# Designing a minibinder against bis(5'-nucleosyl)-tetraphosphatase

A tryptophan, able both to donate a hydrogen bond and to offer a broad aromatic face, marks this site on the asymmetrical bis(5'-nucleosyl)-tetraphosphatase from Endomicrobiia. The starting binder has 67 residues and three helices.

Target sequence: MLKEFSCGAVVYKVESGQPVFLLVFSKRNGNWGFPKGHIESGETEKSAAKREIFEETGISEIEFVGNFRAEDTYIISGALKETKDKPVEKHSVYFLAKALIETEKYDVNEISEVAWFNKADAKNKLSFENQKKMLELANEAIIKTEGI

Starting binder: MTEYEKEAQELAEEFIYAVRAGNADLAHQAGSQLLMLIAEENGVSDKEKVRLGETFKTALFSWFASQ

Structure prediction before any mutation:
């Protein structure tokens, strides 16, 4: 079985006493998701997540919150030529990251490659149940940490 | 253009297989990647790629829900 490892984060800020979440649209995959990507040589999970957040969103000023570390694993079984009898196991690790400073890029366009959403809207934008579950888990952690 | 022809075929075959298997998540993954590949090949703007991806998702999952 082939294995792929990615690291990323649920990136949030608090707006009017409520969490809002940063999602990215993947022009390669055609869907909204959390910023994430493959770990590069010499990186820790957190350094990879921070690099991917910066590369995909331009946000560098973040704070990892608490000891939040959530894993998500799923298997793509052999539906096609390259994977038909060689399923791929995908592992993603998500941290929780509070955005400390935004750039104008992230304030500009609600239907662009990067946008902030309240919980309900973020849940609707996410395609997969595992992402929706991750959003709920992160929201619970944010509420506890921020006292809201 | 011809560089993408083989990848488009593989994604289309994956999409068809996923639909026949009733696998909505796999169908979404393959179908949306195919649409993005075609959009990129045809110089579709980033804004329109987002609209295309969202429209496809809505239509696809509505269809699966109606089965």
């Amino acid at each position: 079985m082939l294995k792929e490892f990615s690291c990323g984060a649920v990136v949030y800020k608090v707006e009017s006493g409520q969490p809002v979440f940063l999602l990215v649209f993947s022009k390669r995959n055609g869907n909204w998701g959390f910023p994430k990507g493959h770990i590069e040589s010499g990186e820790t999970e957190k350094s990879a997540a921070k690099r991917e957040i910066f590369e995909e969103t331009g946000i560098s000023e973040i704070e990892f919150v608490g000891n939040f570390r959530a894993e998500d694993t799923y298997i793509i079984s052999g539906a096609l030529k390259e994977t038909k009898d060689k399923p791929v196991e995908k592992h993603s690790v998500y941290f929780l990251a509070k955005a400390l400073i935004e750039t104008e890029k992230y304030d500009v366009n609600e239907i662009s490659e990067v946008a902030w959403f309240n919980k309900a809207d973020a849940k609707n934008k996410l395609s997969f149940e595992n992402q929706k579950k991750m959003l709920e888990l992160a929201n619970e952690a944010i509420i506890k940490t921020e006292g809201i | 253009m011809t560089e993408y022809e083989k990848e488009a075929q593989e994604l289309a075959e994956e999409f068809i297989y996923a639909v026949r298997a009733g696998n909505a998540d796999l169908a979404h993954q393959a179908g949306s990647q195919l649409l993005m590949l075609i959009a990129e090949e045809n110089g579709v703007s980033d804004k329109e790629k987002v609209r295309l991806g969202e429209t496809f998702k809505t239509a696809l999952f509505s269809w699966f829900a109606s089965q």

All structures and binding effects here are calculated, and would need experiments to confirm them. Each variant edits the binder and is compared with the baseline, the best design so far.

## Variant 1

Problem: What does p.Glu14Asp do in helix 1?

Solution: It is predicted to be tolerated, and the baseline stays. Both acids rest against target Leu80, so that contact seems not to need the extra methylene.

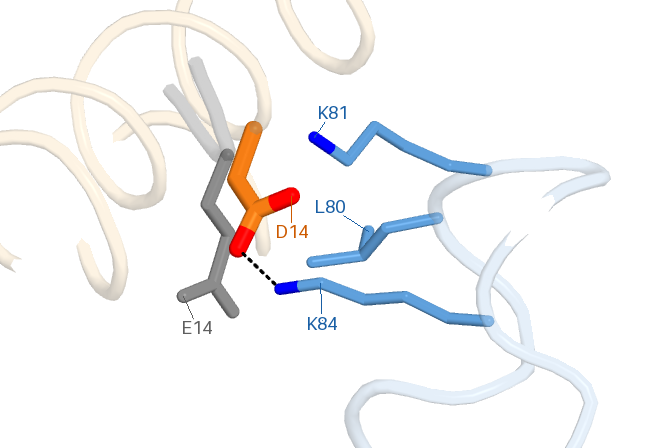
The p.Glu14Asp edit, with the old side chain gray, the new one orange, and target Leu80, Lys81 and Lys84 blue. Only one of the repeated predictions is pictured each time, with dashes for its possible hydrogen bonds; the description keeps to bonds found in a majority of the models.

## Variant 2

Problem: How do p.Glu14Leu in helix 1 and p.Ser32Ala in helix 2 fare together?

Solution: Predicted affinity increases, and both enter the baseline. Leu14 keeps the contact with target Leu80, now pairing two nonpolar side chains. Ala32 gives up a hydrogen bond to the backbone of target Asn29 but stays against target Gly30. Either edit might make burial less costly, and their contributions cannot be separated.

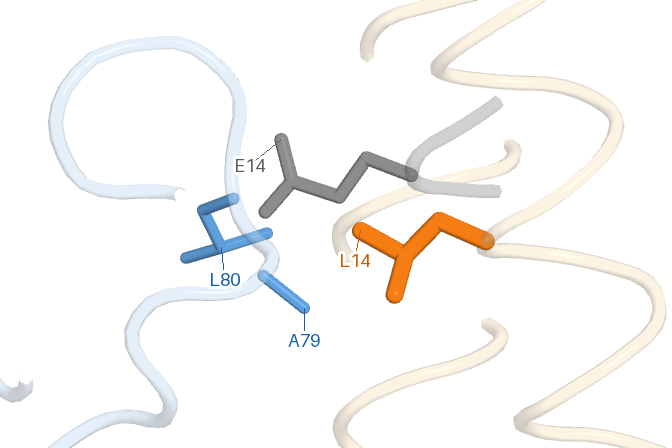
The p.Glu14Leu edit beside target Ala79 and Leu80.

## Variant 3

Problem: What follows from p.Asp25Asn in helix 2 with p.Val50Ser in helix 3?

Solution: The variant scores far below the baseline and is dropped. Asn25 still meets target Phe128. Val50 lies against target Phe25, Trp32 and Glu113, whereas serine retains only Phe25. Lost nonpolar packing is a plausible cause, though removing the charge at position 25 may contribute.

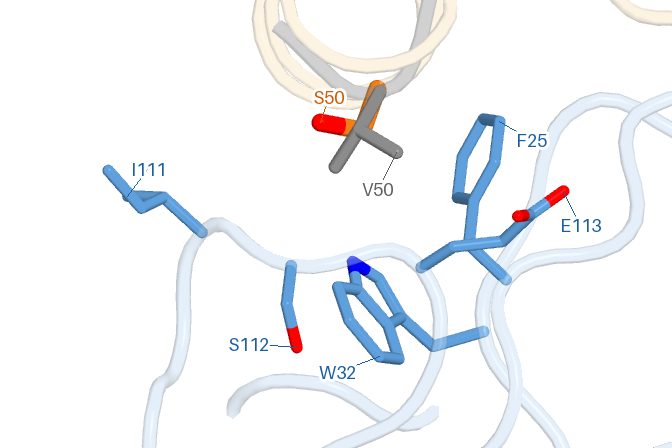
The p.Val50Ser edit with target Phe25, Trp32 and Glu113.

## Variant 4

Problem: What is the effect of p.Leu26Met in helix 2 plus p.Gly53Ala in helix 3?

Solution: Predicted affinity is about unchanged, so neither is kept. Methionine loses leucine's glancing contact with target Leu80. Alanine settles against target Phe25 and Gly30, which glycine only brushes, but binder Glu54 loses its packing against target Trp32. Gains and losses may cancel.

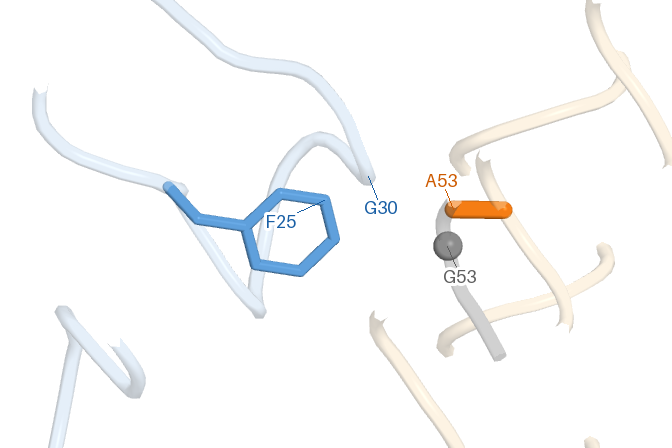
The p.Gly53Ala edit beside target Phe25 and Gly30.

## Variant 5

Problem: How does p.Arg20Lys in helix 1 compare?

Solution: It scores level with the baseline, which stands. The positive charge is preserved, and neither side chain holds a steady contact with the target.

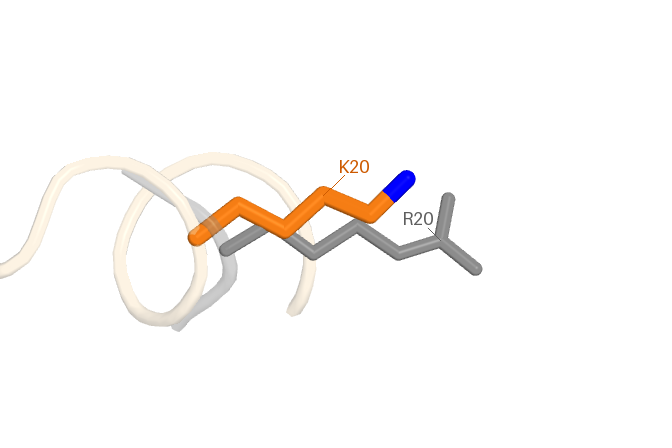
The p.Arg20Lys edit, with no target residue near enough to draw.

## Variant 6

Problem: What happens with p.Gln33Asn in helix 2?

Solution: Predicted affinity decreases sharply, and glutamine stays. Gln33 lies against target Asn29 and hydrogen-bonds to it, while asparagine only grazes target Arg28 and Asn29. The amide is the same, so the shorter reach is the likely trouble.

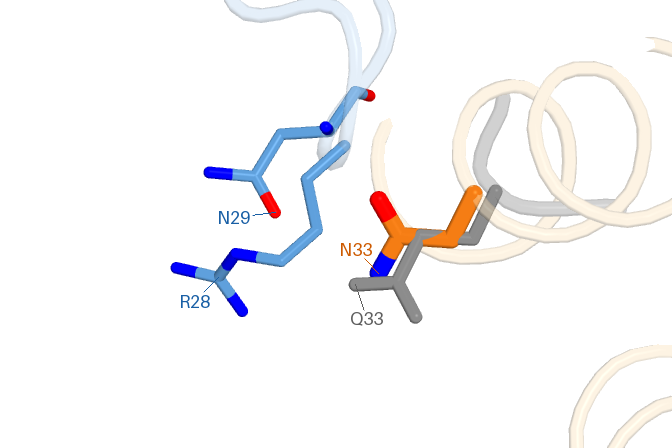
The p.Gln33Asn edit near target Arg28 and Asn29.

## Variant 7

Problem: What comes of p.Glu7Thr in helix 1 with p.Met36Trp in helix 2?

Solution: The pair is predicted to be severely damaging and is discarded. In the baseline, Glu7 has no steady target partner, while Met36 nestles among target Phe25, Lys27, Arg28 and Gly30. A rigid indole may not fit where flexible methionine does, but the variant cannot be reliably placed on the target, leaving its contacts unknown.

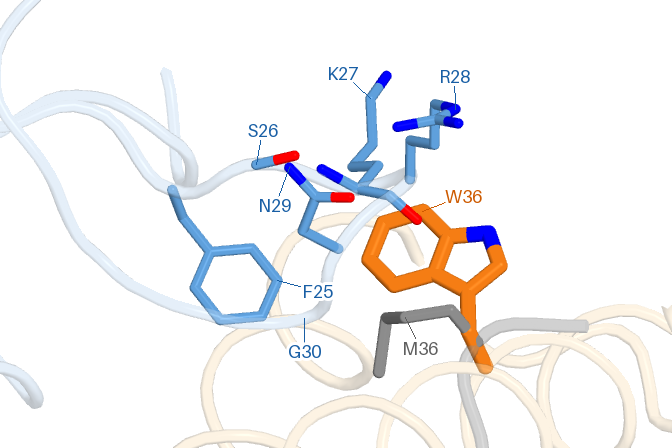
The p.Met36Trp edit, laid onto the earlier design's pose, with target Phe25, Lys27, Arg28 and Gly30.

## Variant 8

Problem: How does the design respond to p.Tyr17Glu in helix 1 and p.Lys57Arg in helix 3?

Solution: The edits are predicted to be tolerated, without replacing the baseline. Position 17 has no steady target contact either way. Lys57 hydrogen-bonds to the backbone of target Asn124, Lys125 and Leu126. Arginine keeps only the Asn124 bond, still rests on target Ser127, and approaches the like charge of target Lys132. These poorer-looking contacts do not explain the even result.

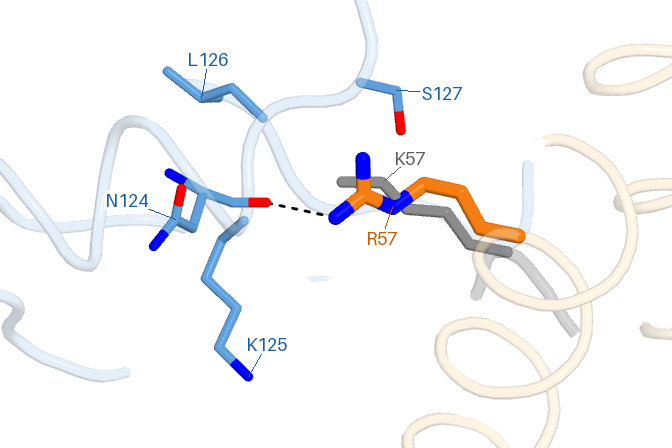
The p.Lys57Arg edit with target Asn124, Lys125, Leu126 and Ser127.

## Variant 9

Problem: What does p.His28Phe do in helix 2?

Solution: It is predicted to be advantageous and joins the baseline. Histidine only skims target Gly30, Asn31, Ser127 and Phe128, whereas phenylalanine sits against the last three. The larger, nonpolar ring probably fills this space better, outweighing the loss of binder Gln33's hydrogen bond to target Asn29.

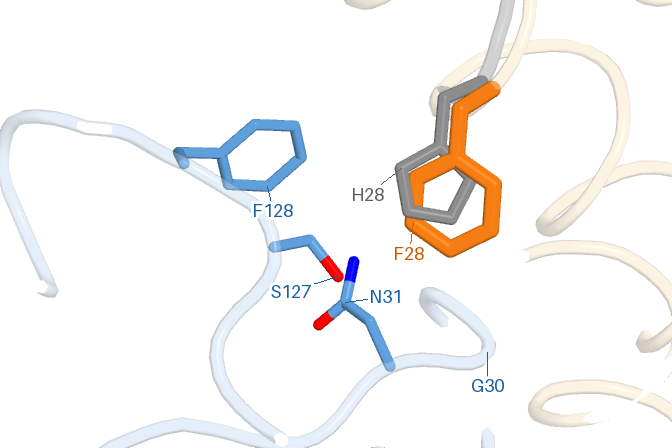
The p.His28Phe edit among target Gly30, Asn31, Ser127 and Phe128.

## Variant 10

Problem: How do p.Ala32Asp in helix 2 and p.Gly53Phe in helix 3 fare together?

Solution: They score far below the baseline and are dropped. No trustworthy bound arrangement emerges. In the baseline, Ala32 lies against target Gly30, and Gly53 just reaches target Phe25 and Gly30. Such a close approach may leave little room for a charge or a large ring, though neither edit is tested alone.

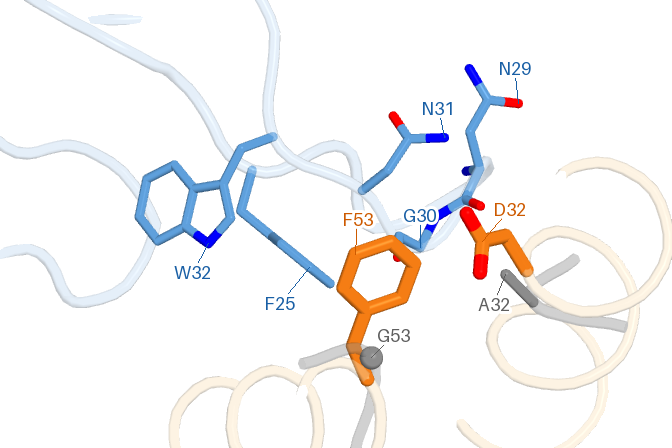
The p.Ala32Asp and p.Gly53Phe edits, laid onto the earlier design's pose, with target Phe25, Gly30 and Trp32.

## Variant 11

Problem: What follows from p.Glu13Tyr in helix 1 with p.Phe28Trp in helix 2?

Solution: Predicted affinity decreases, so the baseline holds. Position 13 has no steady target contact before or after. Trp28 keeps phenylalanine's partners, adds target Gly30 and hydrogen-bonds to target Ser127. Binder Gln33 regains its bond to target Asn29, but binder Ala32 loses target Gly30. The bigger ring may displace its neighbour, offsetting the added contacts.

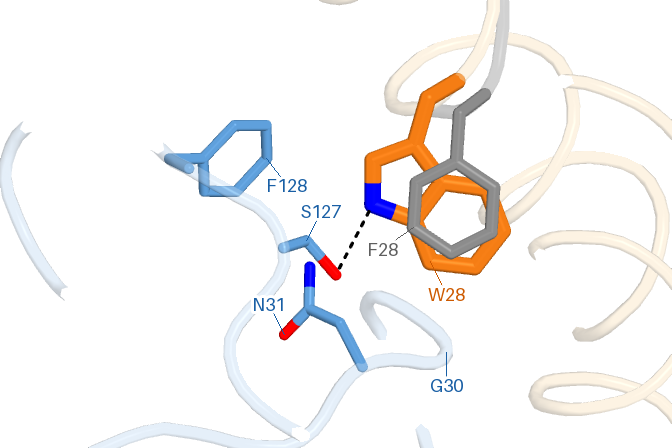
The p.Phe28Trp edit with target Gly30, Asn31, Ser127 and Phe128.

## Variant 12

Problem: What is the effect of p.Glu13Ala in helix 1?

Solution: Predicted affinity holds steady, and the edit is not kept. Glu13 forms a salt bridge with target Lys81 in the starting design, but in this baseline it has no lasting target contact, and neither does alanine.

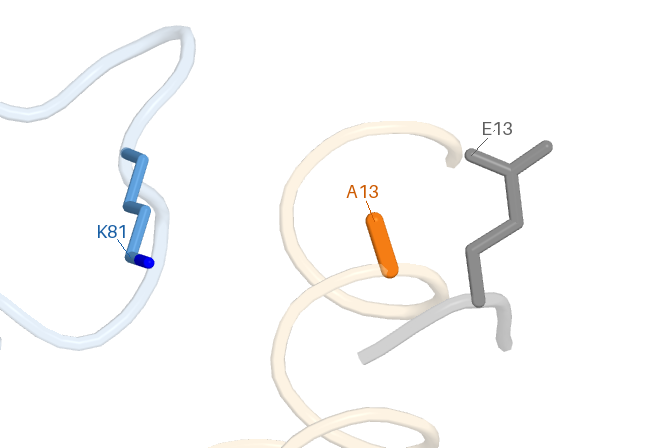
The p.Glu13Ala edit with target Lys81.

## Variant 13

Problem: How does p.Val50Ile in helix 3 compare?

Solution: It scores about the same, and valine stays. Isoleucine meets the same target residues, Phe25, Trp32 and Glu113, suggesting that either branched, nonpolar side chain suits this patch.

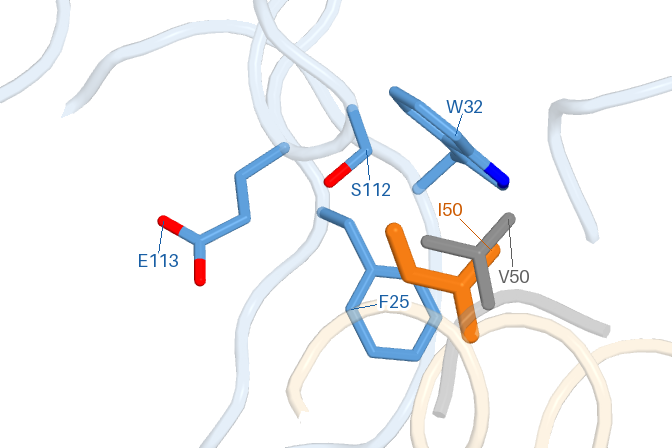
The p.Val50Ile edit beside target Phe25, Trp32 and Glu113.

## Variant 14

Problem: What happens with p.Tyr17Arg in helix 1?

Solution: The edit is predicted to be tolerated, leaving the baseline in place. Neither residue engages the target steadily, which may be why trading a ring for a charge matters little.

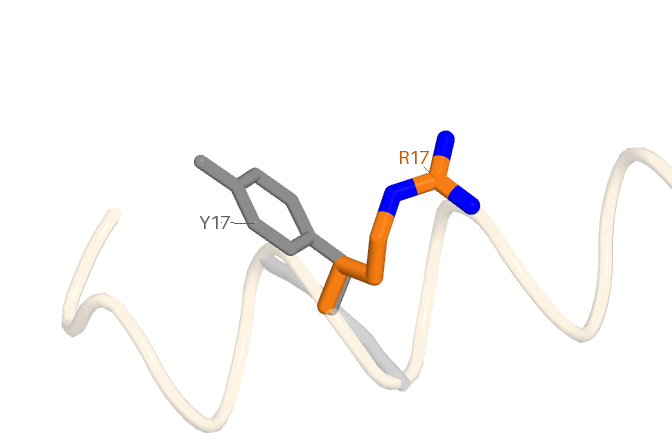
The p.Tyr17Arg edit, with the old binder laid onto the new pose and no target residue near enough to draw.

## Variant 15

Problem: What does p.Val50Phe do in helix 3?

Solution: Predicted affinity decreases steeply, and valine is retained. The ring keeps target Phe25 and Glu113 but exchanges target Trp32 for Ser112, while binder Tyr17 gains contact with target Ala79. Serine at position 50 also loses Trp32 and isoleucine keeps it, so fit against the tryptophan appears to matter more than nonpolar bulk.

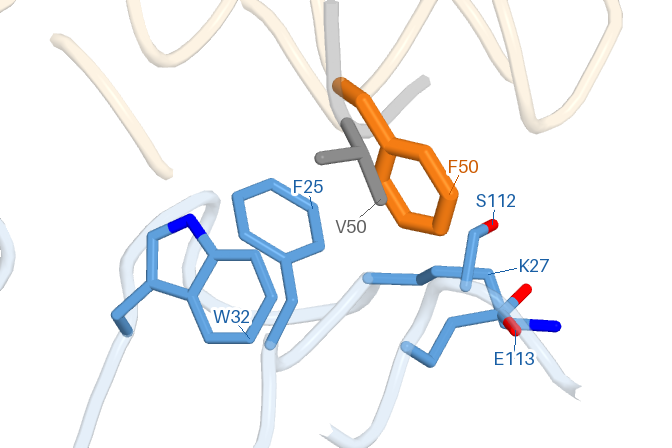
The p.Val50Phe edit among target Phe25, Trp32, Ser112 and Glu113.

## Variant 16

Problem: What comes of p.Phe28Leu and p.Gln29Arg in helix 2, with p.Lys57Arg and p.Ala59Glu in helix 3?

Solution: The variant scores above the baseline, and all four edits are carried forward. Leu28 keeps target Phe128 but releases Asn31 and Ser127. Arg29 retains glutamine's contact with target Phe128 and also reaches target Tyr74. Arg57 preserves lysine's hydrogen bonds to target Ser127 and the backbone of Asn124, Lys125 and Leu126. Position 59 remains without a steady partner, and binder Gln33 recovers its bond to target Asn29.

Arginine's long chain and flat tip suit aromatic neighbours, making Arg29 a plausible contributor, but no edit is isolated.

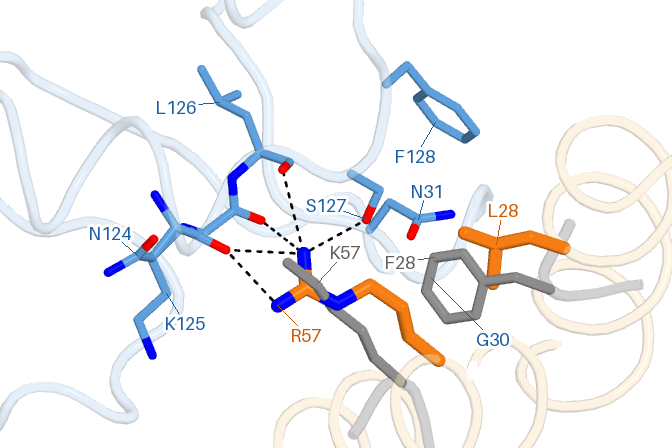
The p.Lys57Arg and p.Phe28Leu edits with target Gly30, Asn31 and Asn124 through Phe128.

## Variant 17

Problem: How does the design respond to p.Lys47Glu in helix 3?

Solution: Predicted affinity is essentially unchanged, and lysine stays. Neither side chain has a steady target contact, so the charge reversal probably goes largely unfelt.

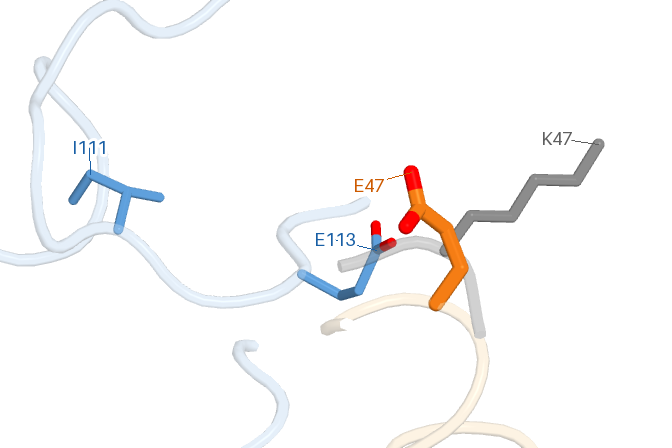
The p.Lys47Glu edit with target Ile111 and Glu113.

## Variant 18

Problem: What follows from p.Arg29Val, p.Gln33Arg and p.Met36Ile in helix 2, with p.Arg57Lys in helix 3?

Solution: The set is predicted to be strongly damaging and is discarded. Val29 keeps target Phe128 but loses Tyr74. Arg33 still bonds to target Asn29 but brings positive charge near target Arg28. Ile36 retains target Gly30 while losing Phe25, Lys27 and Arg28. Lys57 lacks the backbone bond to target Leu126, and binder Leu26 gains contact with target Ile76. Lost packing and repulsion could both contribute, and no single edit can be blamed.

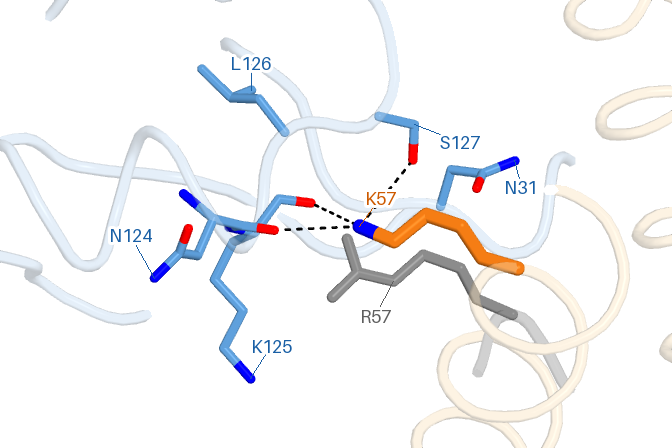
The p.Arg57Lys edit with target Asn31 and Asn124 through Ser127.

## Variant 19

Problem: How do p.Ala32Val in helix 2 and p.Phe61Ala in helix 3 fare together?

Solution: The pair scores far below the baseline and is dropped. Val32 still meets target Gly30, while Ala61 loses phenylalanine's faint contact with target Ser127. Binder Met36 comes away from target Phe25 and Arg28, binder Arg57 loses its backbone bond to target Lys125, and binder Lys49 nears the like charge of target Lys27. Valine may wedge the surfaces apart, although removing Phe61 could also unsettle the binder.

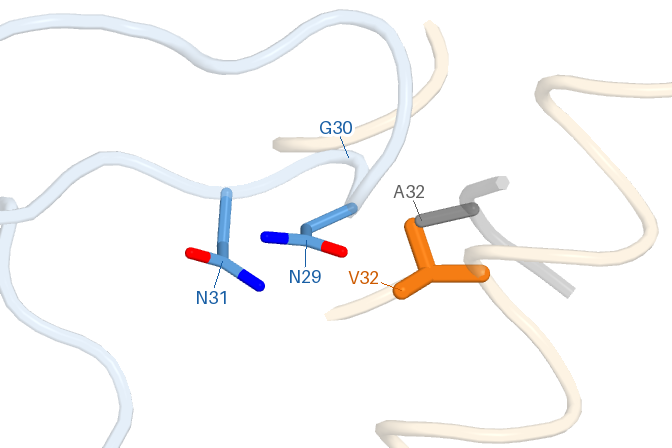
The p.Ala32Val edit beside target Asn29, Gly30 and Asn31.

## The final design and what the target wants

Variant 16 is the best design, scoring far above the start with a confidently predicted interface. Relative to the start, it carries p.Glu14Leu, p.His28Leu, p.Gln29Arg, p.Ser32Ala, p.Lys57Arg and p.Ala59Glu.

Final binder: MTEYEKEAQELAELFIYAVRAGNADLALRAGAQLLMLIAEENGVSDKEKVRLGETFRTELFSWFASQ

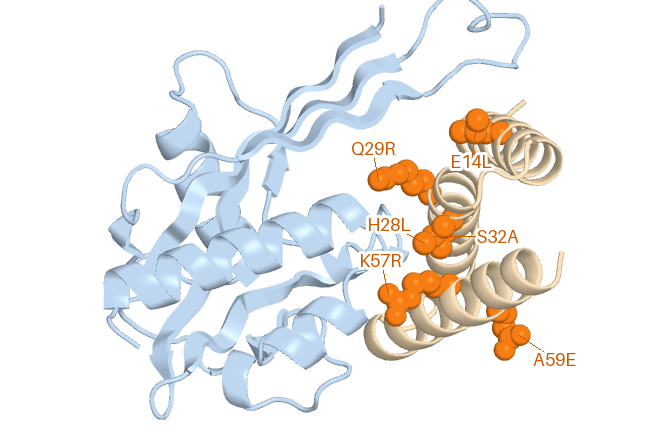
The whole final complex, with the target pale blue, the binder pale orange, and side chains that differ from the start as orange spheres.

The predictions favor an interface carried by helices 2 and 3. In helix 2, they favor phenylalanine or leucine at position 28 against target Phe128, and arginine at 29 reaching target Tyr74, although leucine and arginine are tested only in combination. They also favor a small alanine at 32 against target Gly30, glutamine's reach at 33 toward target Asn29, and flexible methionine at 36 beside target Phe25, Lys27 and Arg28.

In helix 3, the preference is for valine or isoleucine at 50 against target Phe25 and Trp32, glycine or alanine at 53, and lysine or arginine at 57 to bond with the target backbone from Asn124 to Leu126. Binder Asp46 and Glu54 form modelled salt bridges with target Lys27 and Lys125 respectively, but are never edited. Leucine at 14 may help beside target Leu80, while binder positions 13, 17, 20 and 47 each accept substitution.

The predictions argue most directly against shortening binder Gln33 or placing phenylalanine at 50. From combined edits, they also caution against serine at 50, valine or aspartate at 32, tryptophan at 28 or 36, isoleucine at 36, arginine at 33 and a large ring at 53.